# Substitutions in a minibinder against ribosomal protein mL53

The target was mL53, a protein of the large subunit of the mitochondrial ribosome, here from a winged insect (Pterygota).

Target sequence: MSIPYSGTLRRSGGVVSAIGKQLRGVNLKAAKRITVKFDPFGDNVTHTRNFLHYISSPKIALTNPNCALKTEIVCDRSEPTVDVLLAPSVTEASKINKVTLKTGNLTCLEILQQINKHISSLAPVEQPAATIQTKTEKKKIKKK

Starting minibinder, 63 residues: SEMERLFRRVRRALRRGDPDFERYFNEYLEYAKRYGPENFSERDFRMLQMAVNLEVEWLRRRQ

The site had three adjoining parts. Target Pro40, Phe41 and Cys75 formed a loop patch, which met the binder's second helix, the following loop and the start of its third helix. A target strand, Thr71 to Ile73, offered its backbone to binder Gln49. A helical stretch carrying target Arg49, Leu52, His53 and Ser56 faced the later turns of the third helix.

All structures and binding outcomes here were predicted by a model, not measured. Each candidate was built from the best design up to that point, called the reference, and compared with it.

## The strand edge and the binder loop

Candidate 1 changed binder glutamine 49 to methionine, in the third helix, and was a poorer predicted binder than the starting design. Gln49 had hydrogen-bonded to the backbone of target Thr71 and Ile73 while resting against Ile73. With methionine, the binder could not be placed reliably. Methionine has a similar length but no amide, so the likely cost was the loss of hydrogen bonding to the strand.

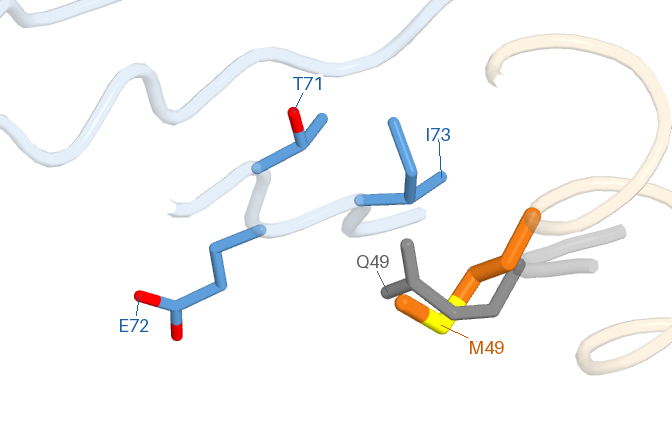
Binder glutamine 49 (gray, old) to methionine (orange, new), with target Thr71, Glu72 and Ile73 in blue. In every panel, a dashed line is a polar contact in that particular model; the text follows the consensus of the predictions, so the two can differ.

Candidate 2, phenylalanine 40 to tryptophan in the binder loop, underperformed in silico. Phe40 had lain against target Phe41. The new complex was too uncertain for its contacts to be read, although the larger indole may have been hard to accommodate there.

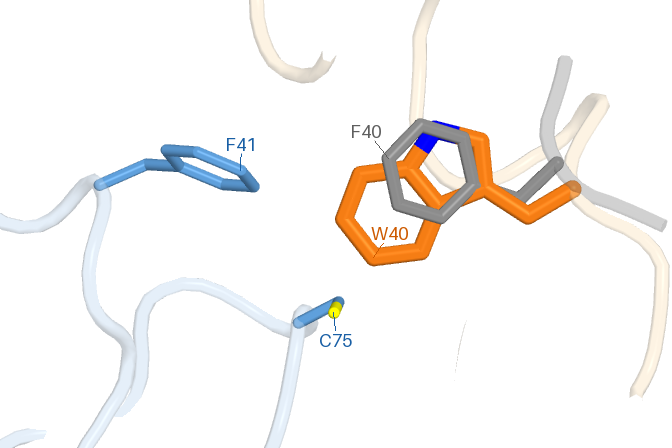
Binder phenylalanine 40 to tryptophan, with target Phe41 and Cys75.

## The target helix at His53

Candidate 3 changed leucine 59 to phenylalanine, late in the binder's third helix, and the modelled interaction became much stronger. Both side chains packed against target His53, and binder Glu55 now did so as well. A flat aromatic ring plausibly suited the histidine's imidazole better than a branched aliphatic group did. This candidate became the reference.

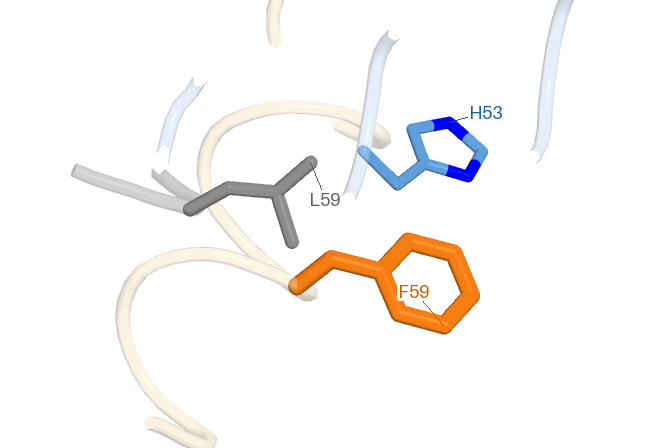
Binder leucine 59 to phenylalanine, with target His53.

## The loop patch and the adjoining strand

Candidate 4 combined lysine 33 to arginine, in the binder's second helix, with phenylalanine 45 to histidine, in its third, and outperformed the reference in silico. Arg33 kept the lysine's contact with target Phe41 and added a hydrogen bond to that residue's backbone. His45 exchanged packing against target Ile73 and Cys75 for a hydrogen bond to the Ile73 backbone, and binder Phe40 gained contact with Cys75. Pairing with exposed backbone groups may have helped, but neither substitution could be credited alone. Both were carried forward.

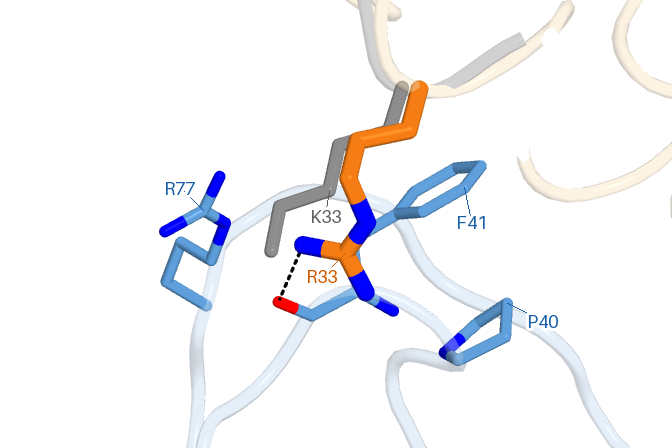
Binder lysine 33 to arginine, with target Pro40, Phe41 and Arg77.

In candidate 5, proline 37 to arginine in the binder loop came with glutamine 49 to aspartate, and the pair was predicted to impair binding severely. Pro37 had touched target Phe41 and Cys75, while Gln49 had bonded to the strand. No dependable arrangement of the complex emerged. Arginine lacks proline's backbone constraint, and aspartate is shorter than glutamine and lacks its hydrogen-bond donor, so either could have contributed.

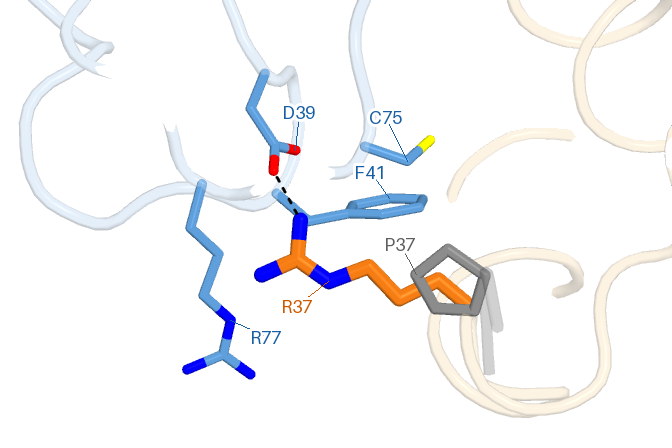
Binder proline 37 to arginine, with target Asp39, Phe41, Cys75 and Arg77.

## Along the binder's third helix

Candidate 6, binder phenylalanine 59 to glycine, was a far poorer predicted binder. The packing against target His53 disappeared, and Gly59 made no consistent contact. Binder Arg60 gained packing against target Ser56, while binder Arg33 lost its backbone hydrogen bond. Removing the ring probably left His53 uncovered, and glycine may also have loosened the helix.

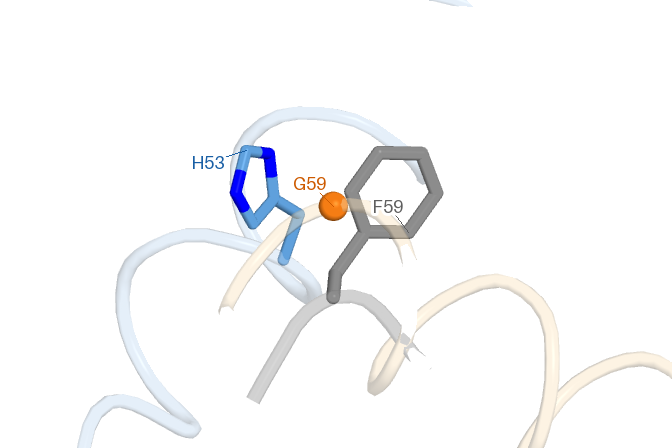
Binder phenylalanine 59 to glycine, with target His53.

Candidate 7 changed binder leucine 48 to phenylalanine and underperformed by a wide margin in silico. Leu48 had nestled among target Pro40, Phe41 and Ile73, where the loop patch met the strand. The model found no convincing placement for the variant. A rigid ring may simply have been too bulky for this junction.

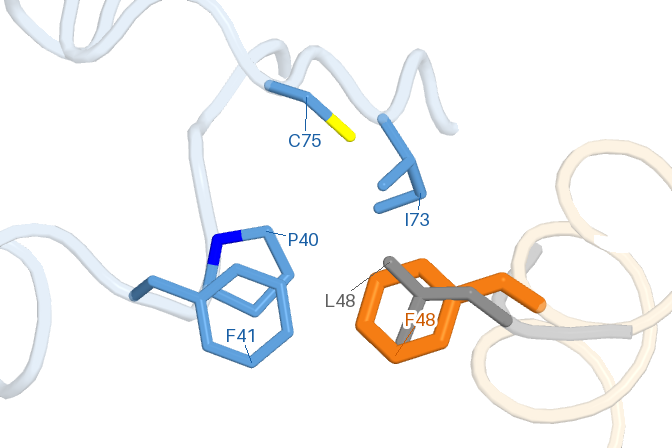
Binder leucine 48 to phenylalanine, with target Pro40, Phe41, Ile73 and Cys75.

## From target Phe41 across to Arg49

With candidate 8, binder arginine 33 to tryptophan, the modelled interaction weakened. Trp33 still touched target Phe41 and reached target Met1 and Ile3, and binder His45 gained contact with target Val74, but the hydrogen bond to the Phe41 backbone was gone. The added nonpolar contact apparently did not make up for losing a flexible, positively charged side chain.

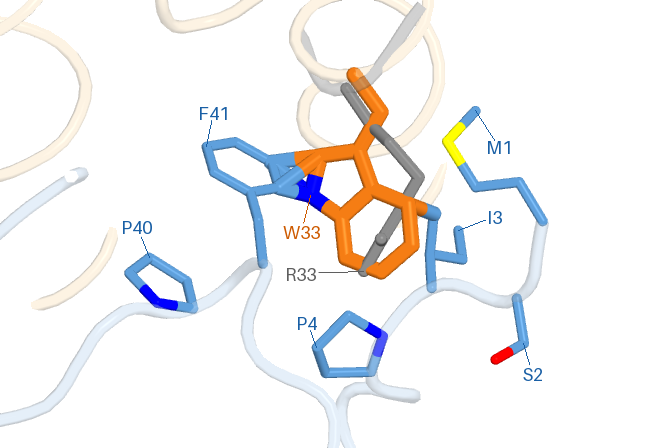
Binder arginine 33 to tryptophan, with target Met1, Ile3 and Phe41, and the old binder overlaid on the new pose.

Candidate 9 changed valine 52 to phenylalanine, midway along the binder's third helix, and was predicted to improve binding. Valine had reached only target Ile73, whereas the ring also met target Phe38, Pro40 and Arg49. It appeared to fill space between strand and helix that valine had left open. The gain came even though binder Arg33 lost its backbone hydrogen bond and binder Leu48 lost contact with target Pro40. Phe52 was kept in the new reference.

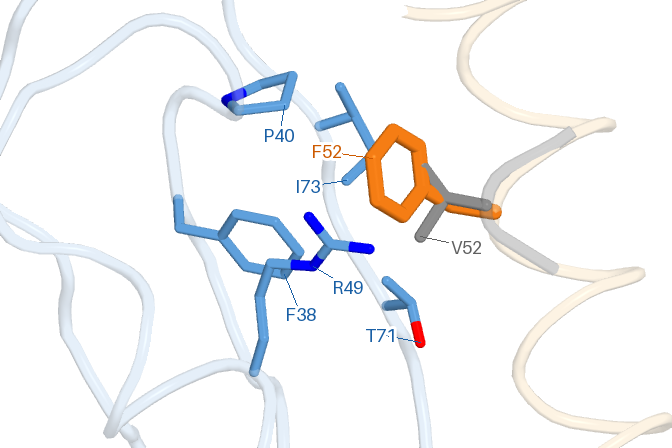
Binder valine 52 to phenylalanine, with target Phe38, Pro40, Arg49, Thr71 and Ile73.

Candidate 10, phenylalanine 25 to aspartate in the binder's second helix, left predicted binding about the same. Phe25 had only grazed target Arg49, and Asp25 formed a salt bridge with it. Binder Leu48 regained target Pro40, but binder Leu29 and Gln63 lost contact with target Phe41 and Pro58, respectively. Salt bridges often barely repay the cost of shedding water, which may have applied here. The substitution was not kept.

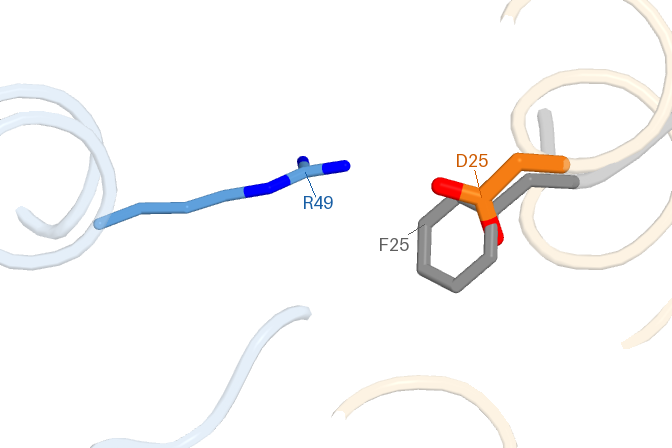
Binder phenylalanine 25 to aspartate, with target Arg49.

## Around target Phe41 and Cys75

Candidate 11 changed binder arginine 33 to valine, and the modelled interaction became much weaker. Val33 still touched target Phe41, but binder Leu29 no longer did, and binder Phe40 parted from target Cys75. Short, beta-branched valine is a poor helix former and may have disturbed the packing of its neighbours.

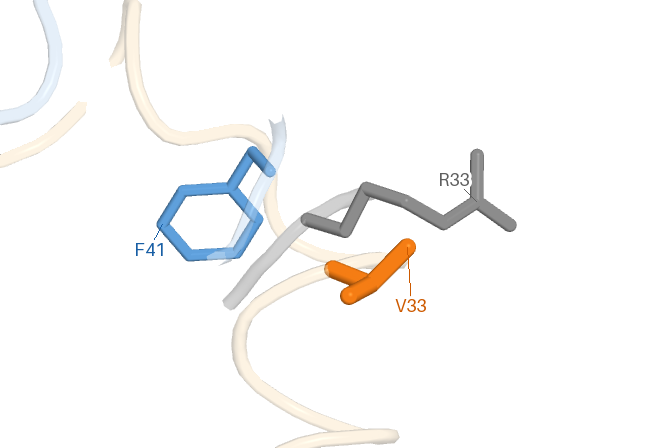
Binder arginine 33 to valine, with target Phe41.

Candidate 12, binder phenylalanine 40 to tyrosine, was roughly level with the reference in silico and did not replace it. Tyr40 kept contact with target Cys75 but not Phe41, and binder Gln63 slipped off target Pro58. The position seemed to tolerate an added hydroxyl more readily than tryptophan's fused ring.

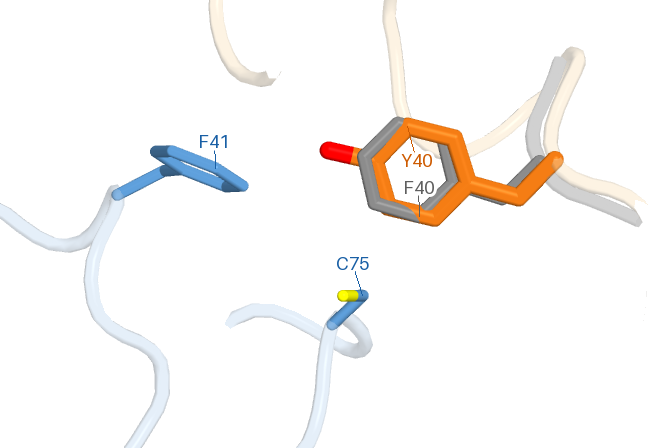
Binder phenylalanine 40 to tyrosine, with target Phe41 and Cys75.

Candidate 13 returned binder arginine 33 to lysine, with no appreciable change in predicted binding. Both residues lay against target Phe41, and binder Gln63 again lost target Pro58. Either long, positive side chain apparently served. This hinted that His45 had mattered in candidate 4, but did not establish it, because the reference had since lost the Arg33 hydrogen bond. Arginine stayed.

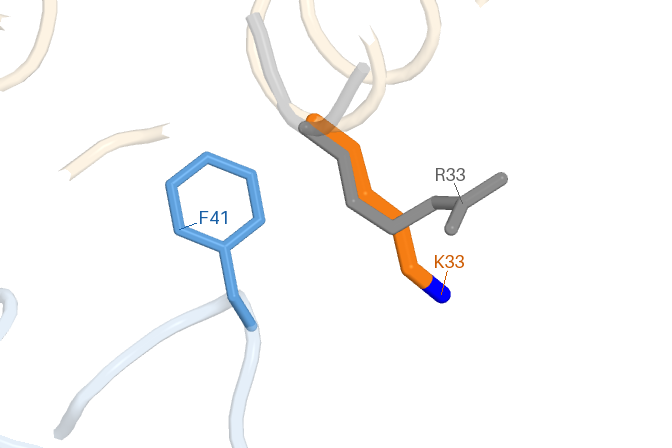
Binder arginine 33 to lysine, with target Phe41.

Candidate 14 paired binder proline 37 to isoleucine with asparagine 53 to tyrosine, in the third helix, and was a far poorer predicted binder. Ile37 held target Phe41 but lost Cys75. Binder Asn53 had brushed target Thr71, whereas Tyr53 found no lasting partner. The binder shifted on the target, and its Phe40 also left Cys75. The effect could not be assigned to either substitution.

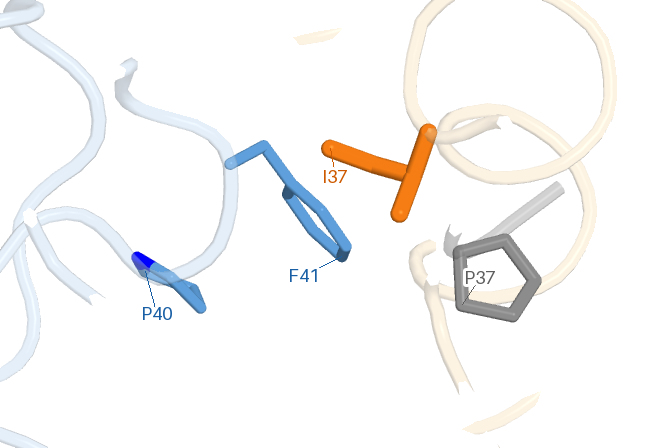
Binder proline 37 to isoleucine, with target Pro40 and Phe41, and the old binder overlaid on the new pose.

In candidate 15, binder proline 37 to methionine was expected to hurt binding. Met37 kept contact with target Cys75 and reached target Arg77, but gave up Phe41. Made alone, this substitution suggested that proline's compact ring helped shape the loop to meet Phe41 and Cys75 together.

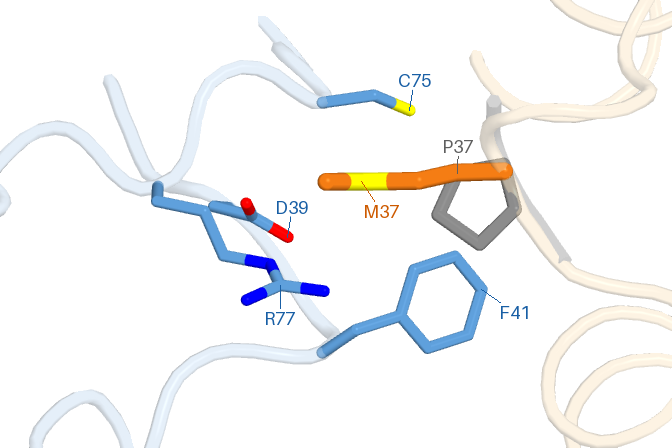
Binder proline 37 to methionine, with target Asp39, Phe41, Cys75 and Arg77.

Candidate 16 changed leucine 29 to phenylalanine, in the binder's second helix, and the modelled interaction was essentially unchanged. The ring preserved leucine's contact with target Phe41 and added target Pro40. There seemed to be room for a larger residue but little to gain from it, and Leu29 remained.

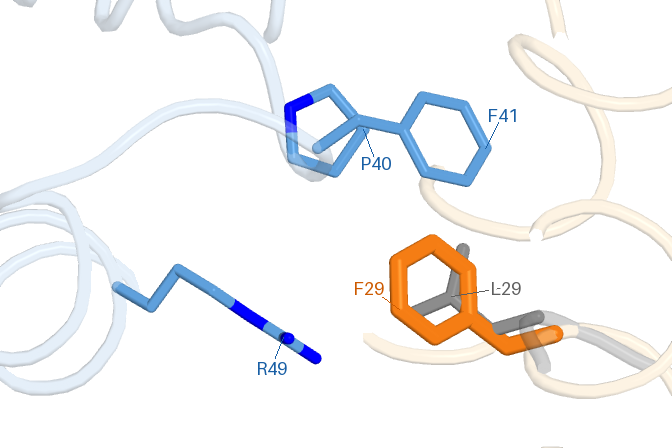
Binder leucine 29 to phenylalanine, with target Pro40, Phe41 and Arg49.

Candidate 17 combined binder arginine 33 to tryptophan with proline 37 to aspartate, and was predicted to impair binding greatly. Trp33 packed against target Ile3 and Phe41, while Asp37 abandoned Phe41 and Cys75 and only skimmed target Arg77. Binder Gln49 and Asn53 gained hydrogen bonds to target Thr71, and binder Gln63 lost target Pro58. Tryptophan at 33 and the loss of Pro37 had each been unfavourable earlier, so both may have contributed.

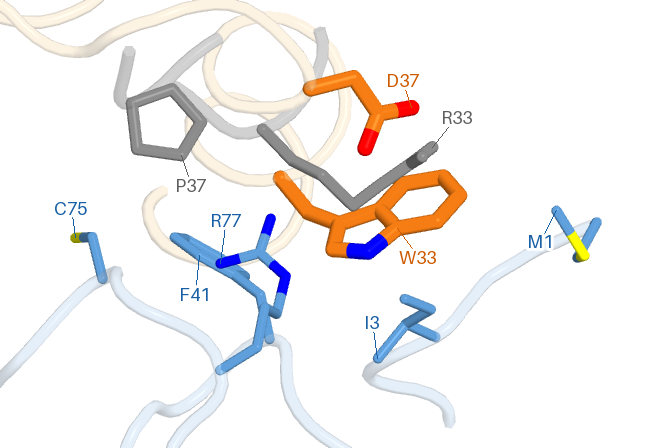
Binder arginine 33 to tryptophan and proline 37 to aspartate, with target Ile3, Phe41, Cys75 and Arg77.

## Between target Phe38 and Arg49

Candidate 18, binder phenylalanine 52 to glutamate, performed about as well as the reference in silico. Glu52 lost target Pro40 but still packed against target Phe38 and Ile73, and it formed a salt bridge with target Arg49. Binder Arg33 recovered its backbone hydrogen bond and Leu48 its contact with target Pro40, while binder Phe40 and Gln63 lost target Cys75 and Pro58, respectively. Reaching Phe38 and Arg49 may therefore have mattered more than being aromatic. Phe52 was retained.

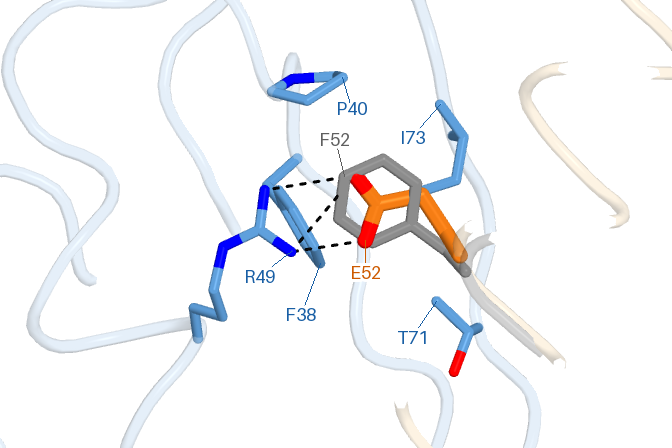
Binder phenylalanine 52 to glutamate, with target Phe38, Pro40, Arg49, Thr71 and Ile73.

## The whole interface

The best design was candidate 9, a far better predicted binder than the start, with a confidently modelled interface. It carried lysine 33 to arginine, phenylalanine 45 to histidine, valine 52 to phenylalanine and leucine 59 to phenylalanine. In its model, binder Arg33 and His45 packed against target Phe41 and Cys75, respectively, without the backbone hydrogen bonds seen in candidate 4.

Final sequence: SEMERLFRRVRRALRRGDPDFERYFNEYLEYARRYGPENFSERDHRMLQMAFNLEVEWFRRRQ

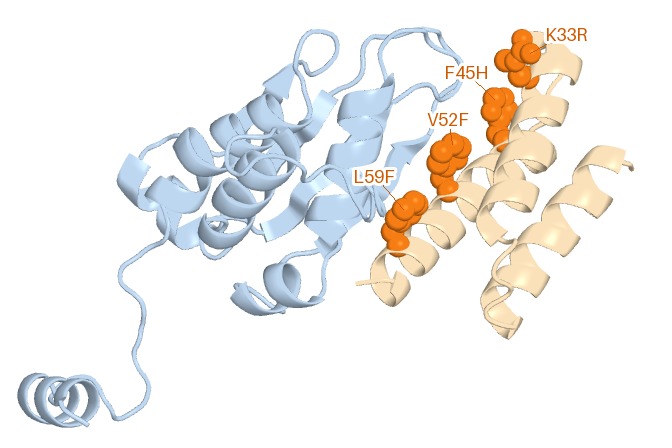
The final complex, with the target in pale blue, the binder in pale orange and the side chains that differ from the start as orange spheres.

Along the binder's third helix, the predictions favoured leucine at 48, where the target's loop patch met its strand, and glutamine at 49 to bond with the strand backbone. At 52 they favoured a side chain long enough to reach target Phe38 and Arg49, with phenylalanine and glutamate about equal. At 59 they strongly favoured phenylalanine against target His53. Binder Glu55, Val56, Arg60 and Gln63 completed this face but were never varied.

Around target Phe41 and Cys75, the predictions favoured a long, positive side chain at binder position 33, proline at 37, and phenylalanine or tyrosine at 40. Histidine at 45 was supported only as part of a pair. They argued against valine or tryptophan at 33, replacing Pro37 or Gln49, tryptophan at 40, phenylalanine at 48 and glycine at 59. New contacts from positions 25 and 29 left predicted binding level, so an added contact was not by itself a reason to keep a substitution.